# Side-chain substitutions in a minibinder against a bacterial dehydratase

The starting design was a 74-residue minibinder modelled against 3-hydroxyacyl-ACP dehydratase from Bacteroidota. Its first two helices rested on the target, and the long loop between them ran alongside a target strand. Every structure and binding effect described here was computed, not measured.

Target sequence: MLLNDLYTIDKIIPRDTGNTILVEIRLNPDHDIFKGHFPGDPVLPGVCIIQILKEIVSRQMRMDLLIDKIISARFLSIIDPGADTVINFDLELESGTKDTHILCNASIYSGTKVFCRYKGTFKLLQK

Starting design: SSLKEAIREYFEEYFPYFKKELDLEGVDVEDITFDVDKYSPSDFERLVKAIKPDLPEERREFIERALEEFREAQ

Modelled complex:
């Protein structure tokens, strides 16, 4: 769980058009991950975006989710946690025909700088 | 450009490691792309600085030359 460790959620703004929401997070630029990635030049690993996304979606849907399928994850720019501390996750979420799967389209950005475009499915954790 | 290819190769070497850390083993992955063609010049400068110490000497020399060519083309 990276929430309240690597990042915090500052805002959640539902959009008027239904199943879209805007989630604003704040990175912790002093987190130990940035000491190793990379010493003197902190960069958020692109794959951490996917983990943060899973945590946000799990919270919003009130479901314990796993990553099911990554249809497309395009990393378009690097994230500097010192300069890009506040990051927007612009989400479109749809339940599938089964209530156990969530389709997610996401854009991750700060201002006009787009870091990632994501499309994939999450599935309910089976115990 | 040679710099873009070097950065792409670096991410491809590192991706299996990150799959393990994020528990992506066994996940159905169709497409993950590091779209270096969209990266800004400052992105490249930051990435080269960050990854260069972890590279073997000949890869470091290659990356330094590629970065110099990139800067001259700006």
């Amino acid at each position: 769980m990276l929430l309240n460790d690597l990042y915090t959620i500052d805002k959640i703004i539902p959009r008027d058009t239904g199943n879209t929401i805007l989630v604003e997070i704040r990175l912790n630029p002093d987190h130990d991950i940035f000491k190793g990635h990379f010493p003197g030049d902190p960069v958020l690993p692109g794959v951490c975006i996917i983990q943060i996304l899973k945590e946000i979606v799990s919270r919003q849907m009130r479901m314990d989710l796993l990553i099911d399928k990554i249809i497309s994850a395009r990393f378009l720019s690097i994230i500097d946690p010192g300069a890009d501390t506040v990051i927007n996750f612009d989400l479109e979420l749809e339940s599938g025909t089964k209530d156990t799967h969530i389709l997610c389209n996401a854009s991750i950005y700060s201002g006009t700088k787009v870091f990632c475009r994501y499309k994939g499915t999450f599935k309910l954790l089976q115990k | 450009s040679s710099l873009k290819e070097a950065i792409r190769e670096y991410f491809e070497e590192y991706f299996p490691y990150f799959k393990k850390e994020l528990d992506l083993e066994g996940v159905d992955v169709e497409d993950i792309t590091f779209d270096v063609d969209k990266y800004s010049p400052s992105d490249f400068e930051r990435l080269v600085k960050a990854i260069k110490p972890d590279l073997p000497e000949e890869r470091r020399e290659f990356i330094e030359r590629a970065l110099e060519e990139f800067r001259e083309a700006q």

In the first helix, binder Phe15, Phe18 and Leu22 gathered around target Val47. The loop made backbone hydrogen bonds to the target, including Ala73 and Phe75, while the second helix lay against target Phe38, Asp41, Ile78 and Asp80. In each round, a script made substitutions in the working design, the best binder found up to then.

## Round 1: Lys19Ala and Tyr39Phe

Lys19, in the binder's first helix, had no steady target contact, while Tyr39, in its loop, rested against target Leu76 and Ser77. Applied to the starting design, Lys19Ala and Tyr39Phe strongly favored predicted binding, and the variant became the working design. Ala19 grazed target Val47, and Phe39 kept the tyrosine's partners. Shedding a charge and a hydroxyl may have suited these largely nonpolar surroundings, but neither substitution could be credited separately.

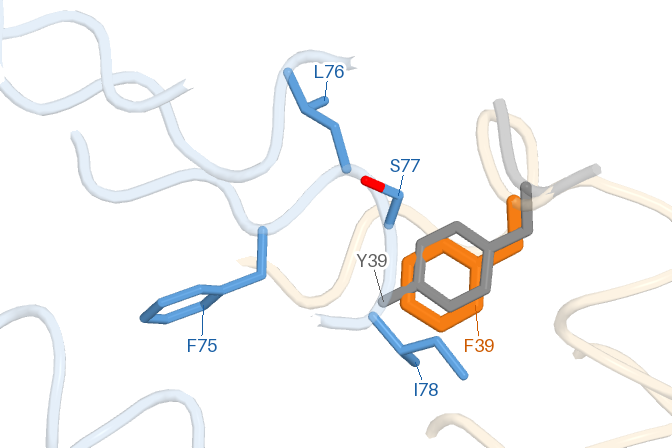
Tyr39Phe beside target Leu76 and Ser77, with the old side chain in gray, the new one in orange and target residues in blue. Dashes in these pictures mark polar contacts in a single prediction; the text goes by what most predictions agree on, which may be fewer bonds.

## Round 2: Asp23Gln and Ile32Phe

Both positions lay in the binder's loop, where Asp23 had no lasting partner and Ile32 touched target Phe75. Carrying Asp23Gln and Ile32Phe, the binder was predicted to bind far worse, and both were dropped. Gln23 stayed free, while Phe32 additionally reached target Ile50 and Ala73. Binder Phe18 lost target His37 and binder Leu22 lost target Val47, suggesting that the bulky ring may have displaced the first helix.

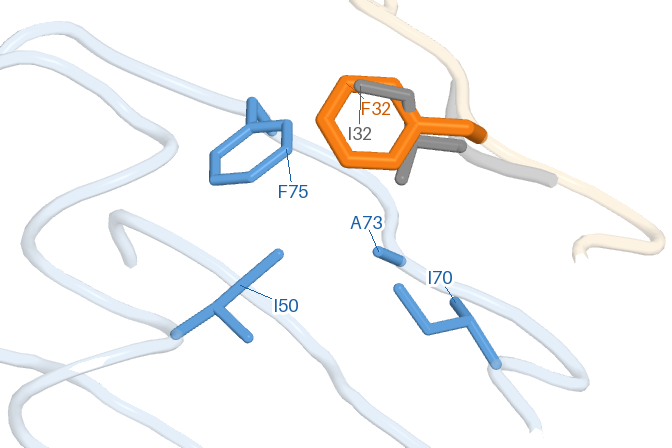
Ile32Phe among target Ile50, Ala73 and Phe75.

## Round 3: Leu24Met

Leu24, early in the binder's loop, lay against target Gln51 and Ile67. By prediction, the Leu24Met variant probably bound less strongly, so leucine stayed. Methionine kept target Ile67 and exchanged Gln51 for Ile50. A flexible, unbranched chain may have been costlier to hold in place than a compact, branched one.

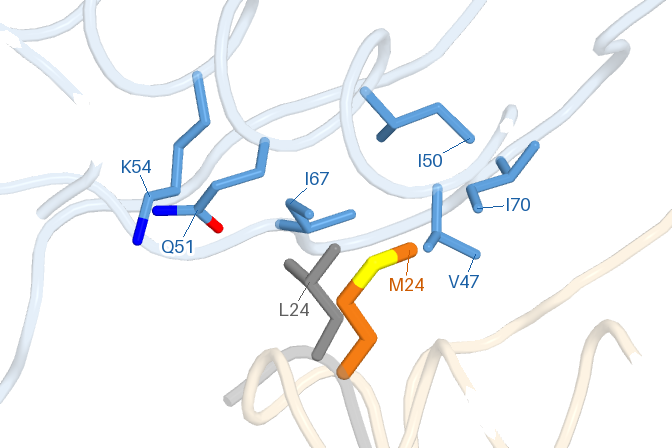
Leu24Met near target Ile50, Gln51 and Ile67.

## Round 4: Asp43Glu and Ala50Leu

In the binder's second helix, Asp43 touched target Ile78, and Ala50 touched target Phe38 and Asp41. Asp43Glu with Ala50Leu was expected to weaken binding greatly and was discarded. Glu43 formed hydrogen bonds to target Ser77 and the Ile78 backbone, plus a salt bridge to target Lys113. Leu50 kept alanine's partners, but binder Lys49 lost target Asp41 and binder Ile51 lost target Phe38, as though the leucine had wedged the helix away.

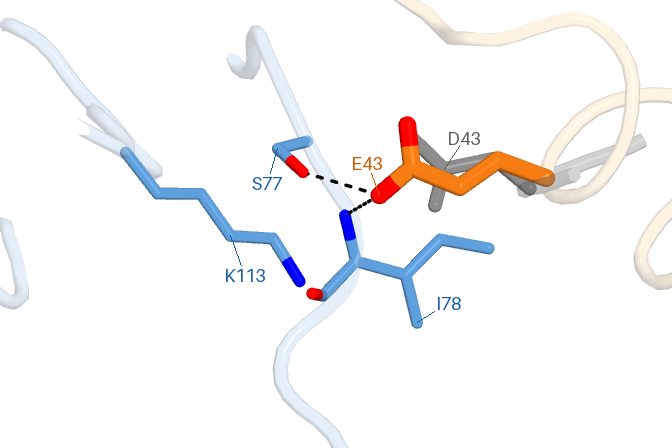
Asp43Glu with target Ser77, Ile78 and Lys113.

## Round 5: Phe18Leu and Val27Ala

Binder Phe18 met target His37 and Val47, while Val27, in the binder's loop, met target Ile67 and Ile70. The combined Phe18Leu and Val27Ala change seemed to hurt predicted binding badly and was not kept. Leu18 retained only target Val47, and Ala27 only target Ile67. Both smaller side chains probably left nonpolar surface uncovered, although their shares of the loss were unknown.

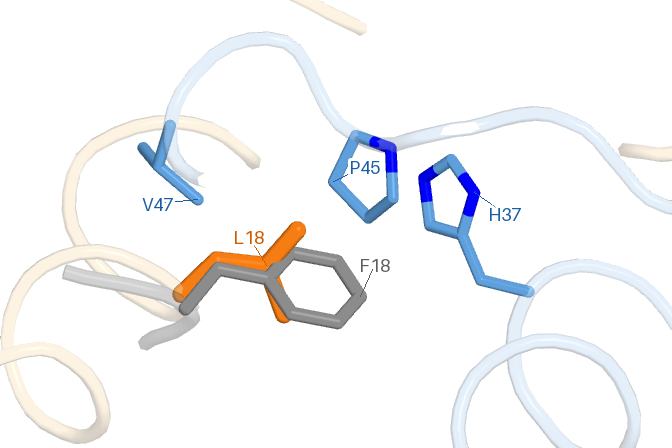
Phe18Leu beside target His37, Pro45 and Val47.

## Round 6: Asp31Gly and Phe34Asp

In the binder's loop, Asp31 leaned on target Ile70 and Phe34 on target Phe75. Predicted binding after Asp31Gly and Phe34Asp deteriorated sharply, and the working design stood. The variant could not be placed reliably, so its contacts were unknown. Glycine may have loosened the loop, and aspartate would have been a poor replacement for a ring facing another ring.

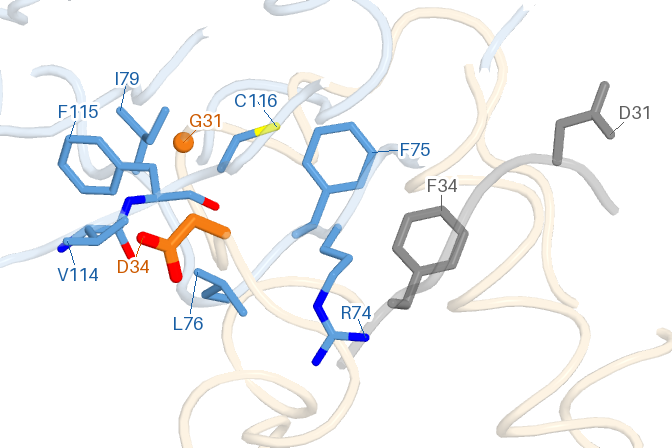
Asp31Gly and Phe34Asp laid onto the earlier design's pose, near target Arg74, Phe75 and Leu76.

## Round 7: Phe18Asp and Phe39Ile

Binder Phe18 covered target His37 and Val47, and binder Phe39 covered target Leu76 and Ser77. Applied together, Phe18Asp and Phe39Ile heavily disfavored binding in the prediction and were rejected. No dependable arrangement of the complex emerged. Two aromatic rings had gone at once, and a charge beside target Val47 was plausibly costly.

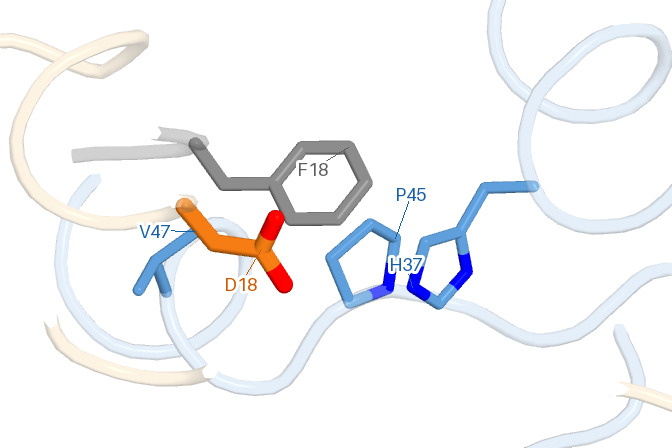
Phe18Asp near target His37, Pro45 and Val47.

## Round 8: Thr33Glu

Thr33, in the binder's loop, made backbone hydrogen bonds to target Ala73 and Phe75 and touched target Arg74. Carrying Thr33Glu, the binder was predicted to bind better, and it became the working design. Glutamate preserved those contacts and added a salt bridge to target Arg74. The charge pairing may have contributed, as may the replacement of threonine's branched shape.

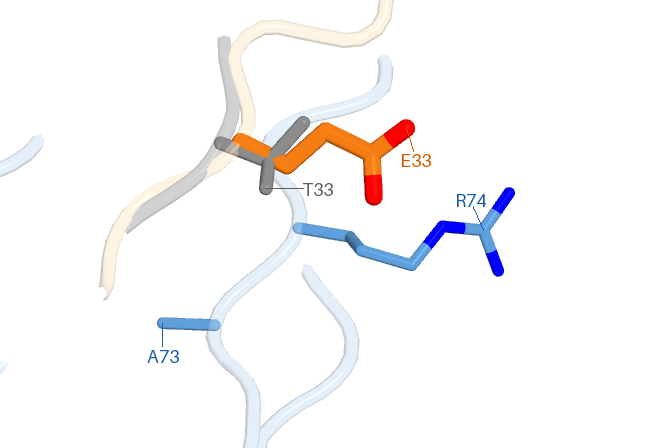
Thr33Glu alongside target Ala73 and Arg74.

## Round 9: Ala19Leu and Leu24Ile

Binder Ala19 only brushed target Val47, while binder Leu24 now rested on target Ile50 and Ile67. The variant with Ala19Leu and Leu24Ile probably bound about as strongly in the model, and it was not adopted. Leu19 settled against target Val47, Ile24 shifted to target Val47 and Gln51, and binder Leu22 lost Val47. Nonpolar contact appeared to have been redistributed without net gain.

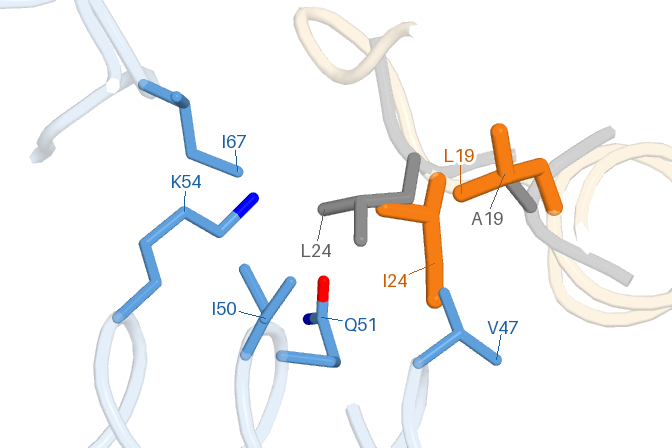
Leu24Ile and Ala19Leu near target Val47, Ile50, Gln51 and Ile67.

## Round 10: Ile32Arg and Ala50Ile

Binder Ile32 touched target Phe75, and binder Ala50 sat against target Phe38 and Asp41. Ile32Arg with Ala50Ile was expected to weaken binding substantially, and neither was retained. Both new residues kept the old partners, but binder Asp31 lost target Ile70 and binder Ile51 again lost target Phe38. This suggested crowding at position 50, perhaps compounded by arginine's charge in a nonpolar site.

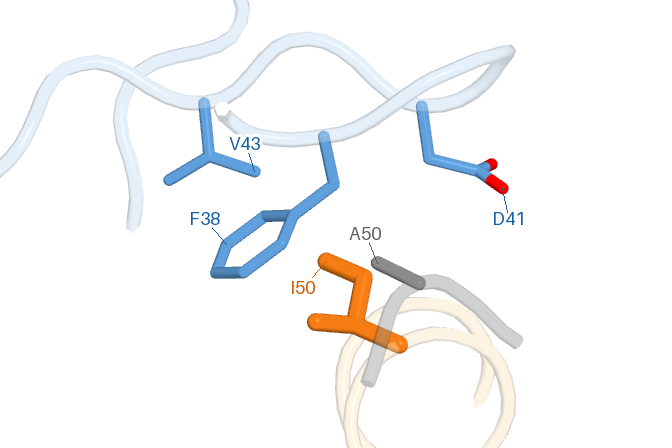
Ala50Ile beside target Phe38, Asp41 and Val43.

## Round 11: Ala19Tyr and Val27Met

Binder Ala19 lay at the edge of target Val47, and binder Val27 contacted target Ile50 and Ile70. The Ala19Tyr and Val27Met change seemed to hurt modelled binding considerably and was set aside. Tyr19 found no steady partner, Met27 kept only target Ile70, and binder Leu24 also lost target Ile50. The larger side chains may have fitted this nonpolar patch less closely.

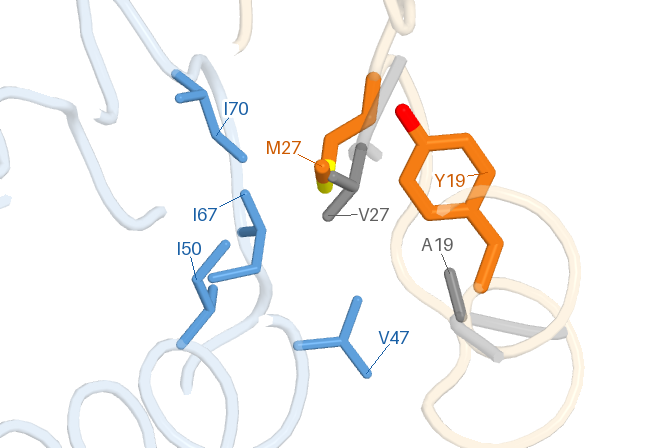
Val27Met and Ala19Tyr near target Val47, Ile50 and Ile70.

## Round 12: Phe39Glu

The ring of binder Phe39 lay across target Leu76 and Ser77. Computed binding after Phe39Glu deteriorated greatly, so phenylalanine remained. The binder's position became too uncertain to assign contacts. As the sole substitution, it suggested that a carboxylate could not replace the ring's broad nonpolar face against target Leu76.

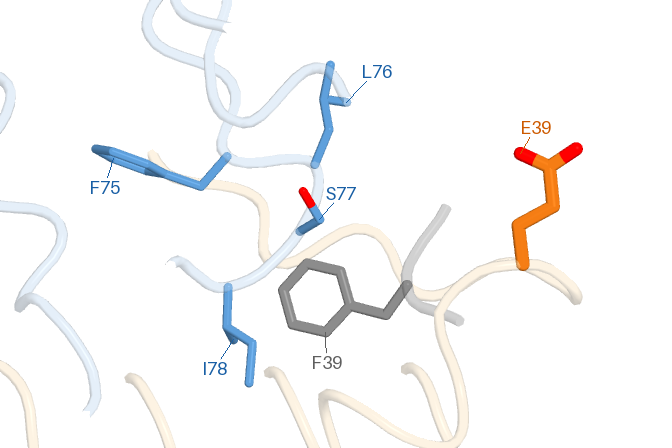
Phe39Glu laid onto the earlier design's pose, beside target Leu76, Ser77 and Ile78.

## Round 13: Tyr10Pro and Phe18Tyr

In the binder's first helix, Tyr10 touched target Phe38, and Phe18 touched target His37 and Val47. Applied to the working design, Tyr10Pro and Phe18Tyr strongly disfavored predicted binding and were abandoned. The model settled on no trustworthy binding mode. Proline removed a ring and probably disrupted the helix, so the effect of the added hydroxyl at position 18 could not be judged.

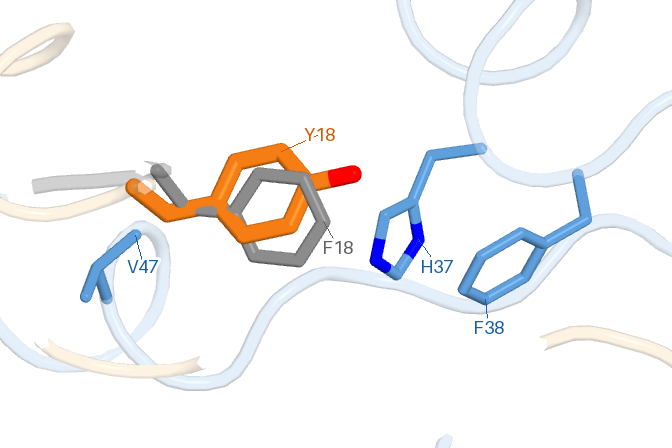
Phe18Tyr with target His37, Phe38 and Val47.

## Round 14: Glu33Asn and Arg46Met

Binder Glu33 formed a salt bridge with target Arg74. Arg46, in the binder's second helix, formed another with target Asp80, touched target Ile78 and hydrogen-bonded to the backbone of target Pro42. Carrying Glu33Asn and Arg46Met, the binder was predicted to bind much like the working design, which was retained. Asn33 kept the backbone hydrogen bonds, and Met46 still lay against target Ile78 and Asp80. Both salt bridges and the Pro42 bond had vanished, suggesting that backbone pairing and packing mattered more here than charge.

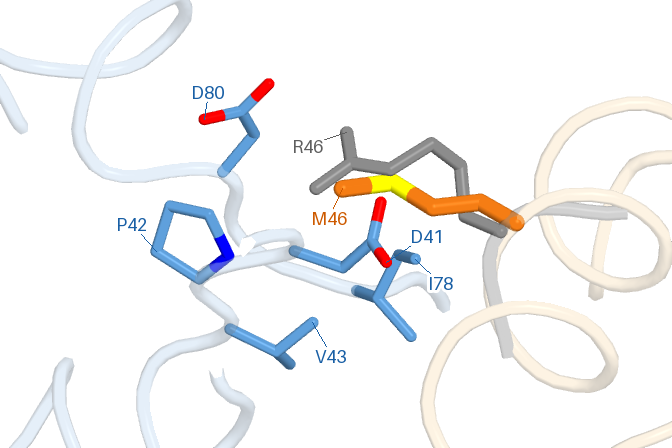
Arg46Met near target Pro42, Ile78 and Asp80.

## Round 15: Asp31Gly

Binder Asp31, which rested against target Ile70, was this time replaced alone. The Asp31Gly variant probably bound far less strongly, according to the prediction, and was dropped. Gly31 made a backbone hydrogen bond to target Ala73 but no longer touched Ile70, and binder Ala50 lost target Asp41. Lost packing and a more flexible loop were likely causes, and may also have contributed in round 6.

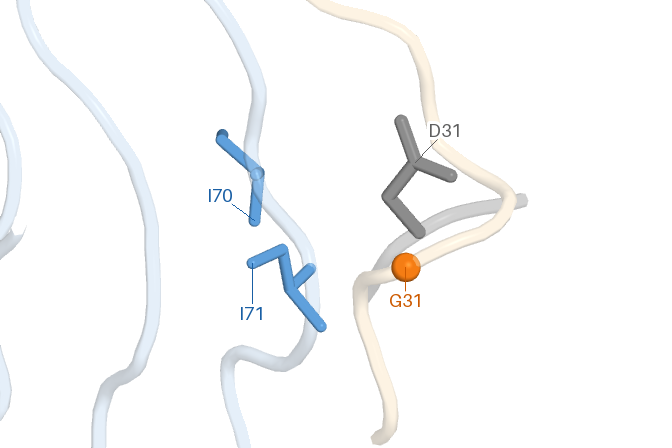
Asp31Gly beside target Ile70 and Ile71.

## Round 16: Phe18Trp and Asp43Arg

Binder Phe18 adjoined target His37 and Val47, and binder Asp43 adjoined target Ile78. Phe18Trp with Asp43Arg was expected to weaken binding severely and was not carried forward. No credible placement was found. Tryptophan may have been too large, or arginine may have been repelled by nearby target Lys113.

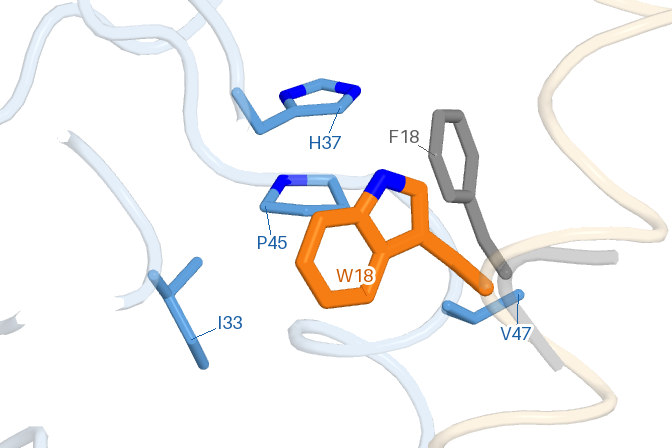
Phe18Trp near target His37, Pro45 and Val47.

## Round 17: Asp43Glu

Binder Asp43, in contact with target Ile78, was lengthened by one methylene group. The Asp43Glu change seemed to do little to predicted binding, and aspartate stayed. Glutamate again bonded to target Ser77, the Ile78 backbone and Lys113, while binder Lys49 lost its salt bridge to target Asp41. The new polar bonds may have barely repaid the cost of shedding water. This result pointed to Ala50Leu as the main liability in round 4.

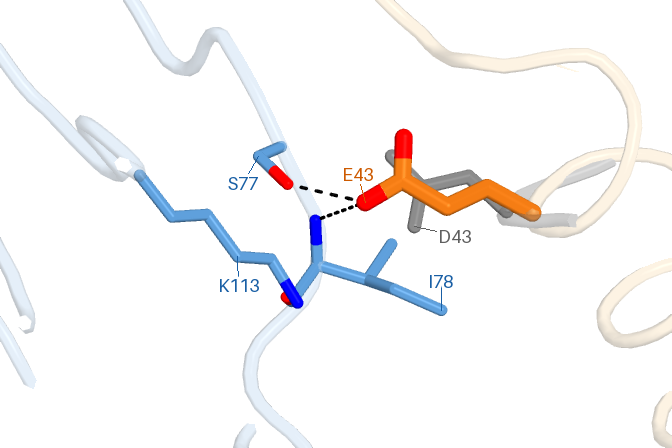
Asp43Glu among target Ser77, Ile78 and Lys113.

## Round 18: Phe11Leu and Ile32Val

Phe11, in the binder's first helix, had no consistent target contact, while binder Ile32 touched target Phe75. Predicted binding after Phe11Leu and Ile32Val improved, making this the working design. Leu11 likewise had no steady partner, but Val32 touched both target Ala73 and Phe75. Binder Leu22 also gained target Leu2, and binder Asp43 gained target Ser77. Valine may have let the loop settle closer, though leucine could have helped within the binder's own fold.

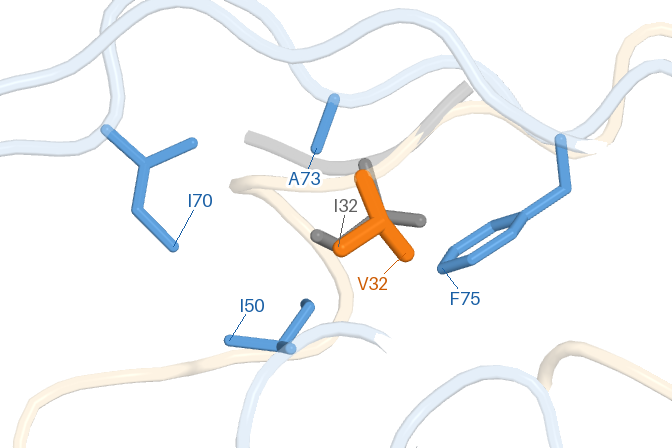
Ile32Val with target Ile70, Ala73 and Phe75.

## Round 19: Leu24Met and Asp43Glu

Binder Leu24 met target Ile50, Gln51 and Ile67, and binder Asp43 met target Ser77 and Ile78. Applied together, Leu24Met and Asp43Glu greatly disfavored computed binding and were rejected. Met24 added target Val47 and Glu43 reached target Lys113, but binder Tyr10, Phe18 and Leu22 lost target Phe38, Pro45 and Leu2, respectively. Given rounds 3 and 17, methionine was the likelier cause, perhaps by shifting the first helix.

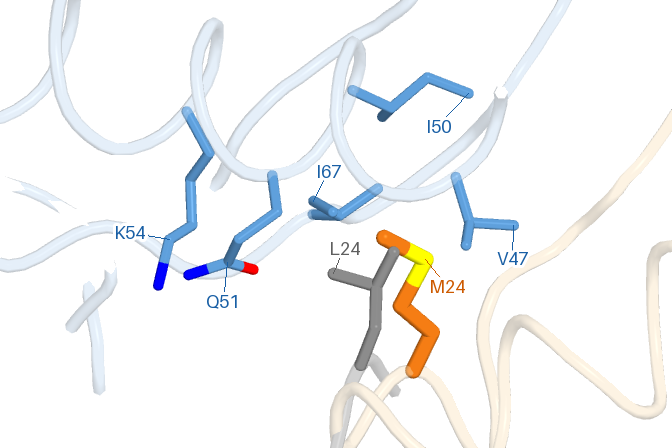
Leu24Met among target Val47, Ile50, Gln51 and Ile67.

## What the predictions favored at this target

The best design came from round 18 and carried Phe11Leu, Lys19Ala, Ile32Val, Thr33Glu and Tyr39Phe. It had a confidently modelled interface and was predicted to bind far better than the starting design.

Final design: SSLKEAIREYLEEYFPYFAKELDLEGVDVEDVEFDVDKFSPSDFERLVKAIKPDLPEERREFIERALEEFREAQ

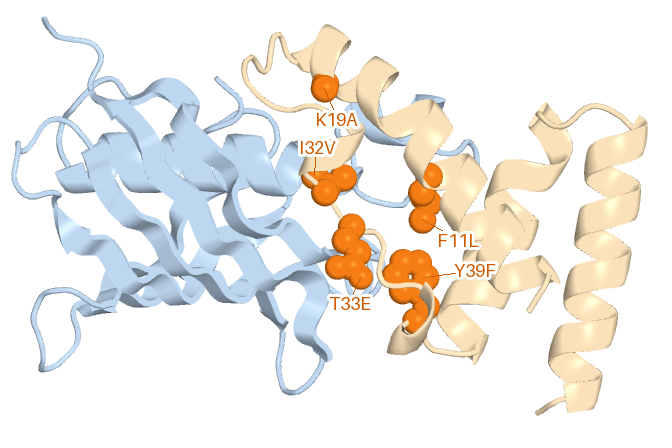
The whole final complex, with the target in pale blue, the binder in pale orange and side chains differing from the start as orange spheres.

The predictions favored closely fitted nonpolar side chains over target Val47, Ile50, Ile67 and Ile70, supplied by binder Phe15, Phe18, Leu22, Leu24 and Val27. Every variant that replaced Phe18 or Val27 fared much worse, although each carried a second substitution.

Along target Ala73 to Ser77, they favored backbone hydrogen bonds from binder positions 33 and 35, a small branched residue at 32, and aromatic rings at 34 and 39. Glutamate improved on threonine at 33, but its salt bridge appeared dispensable, as did that of binder Arg46, and extra polar bonds at 43 brought no clear gain. Against target Phe38, alanine at binder position 50 appeared to leave room for binder Ile51.

The substitutions to avoid on this evidence were methionine at binder position 24, glycine at 31 and glutamate at 39. Paired substitutions also argued, less directly, against bulk at 32 or 50, charge at 18, 32 or 34, and proline in the first helix.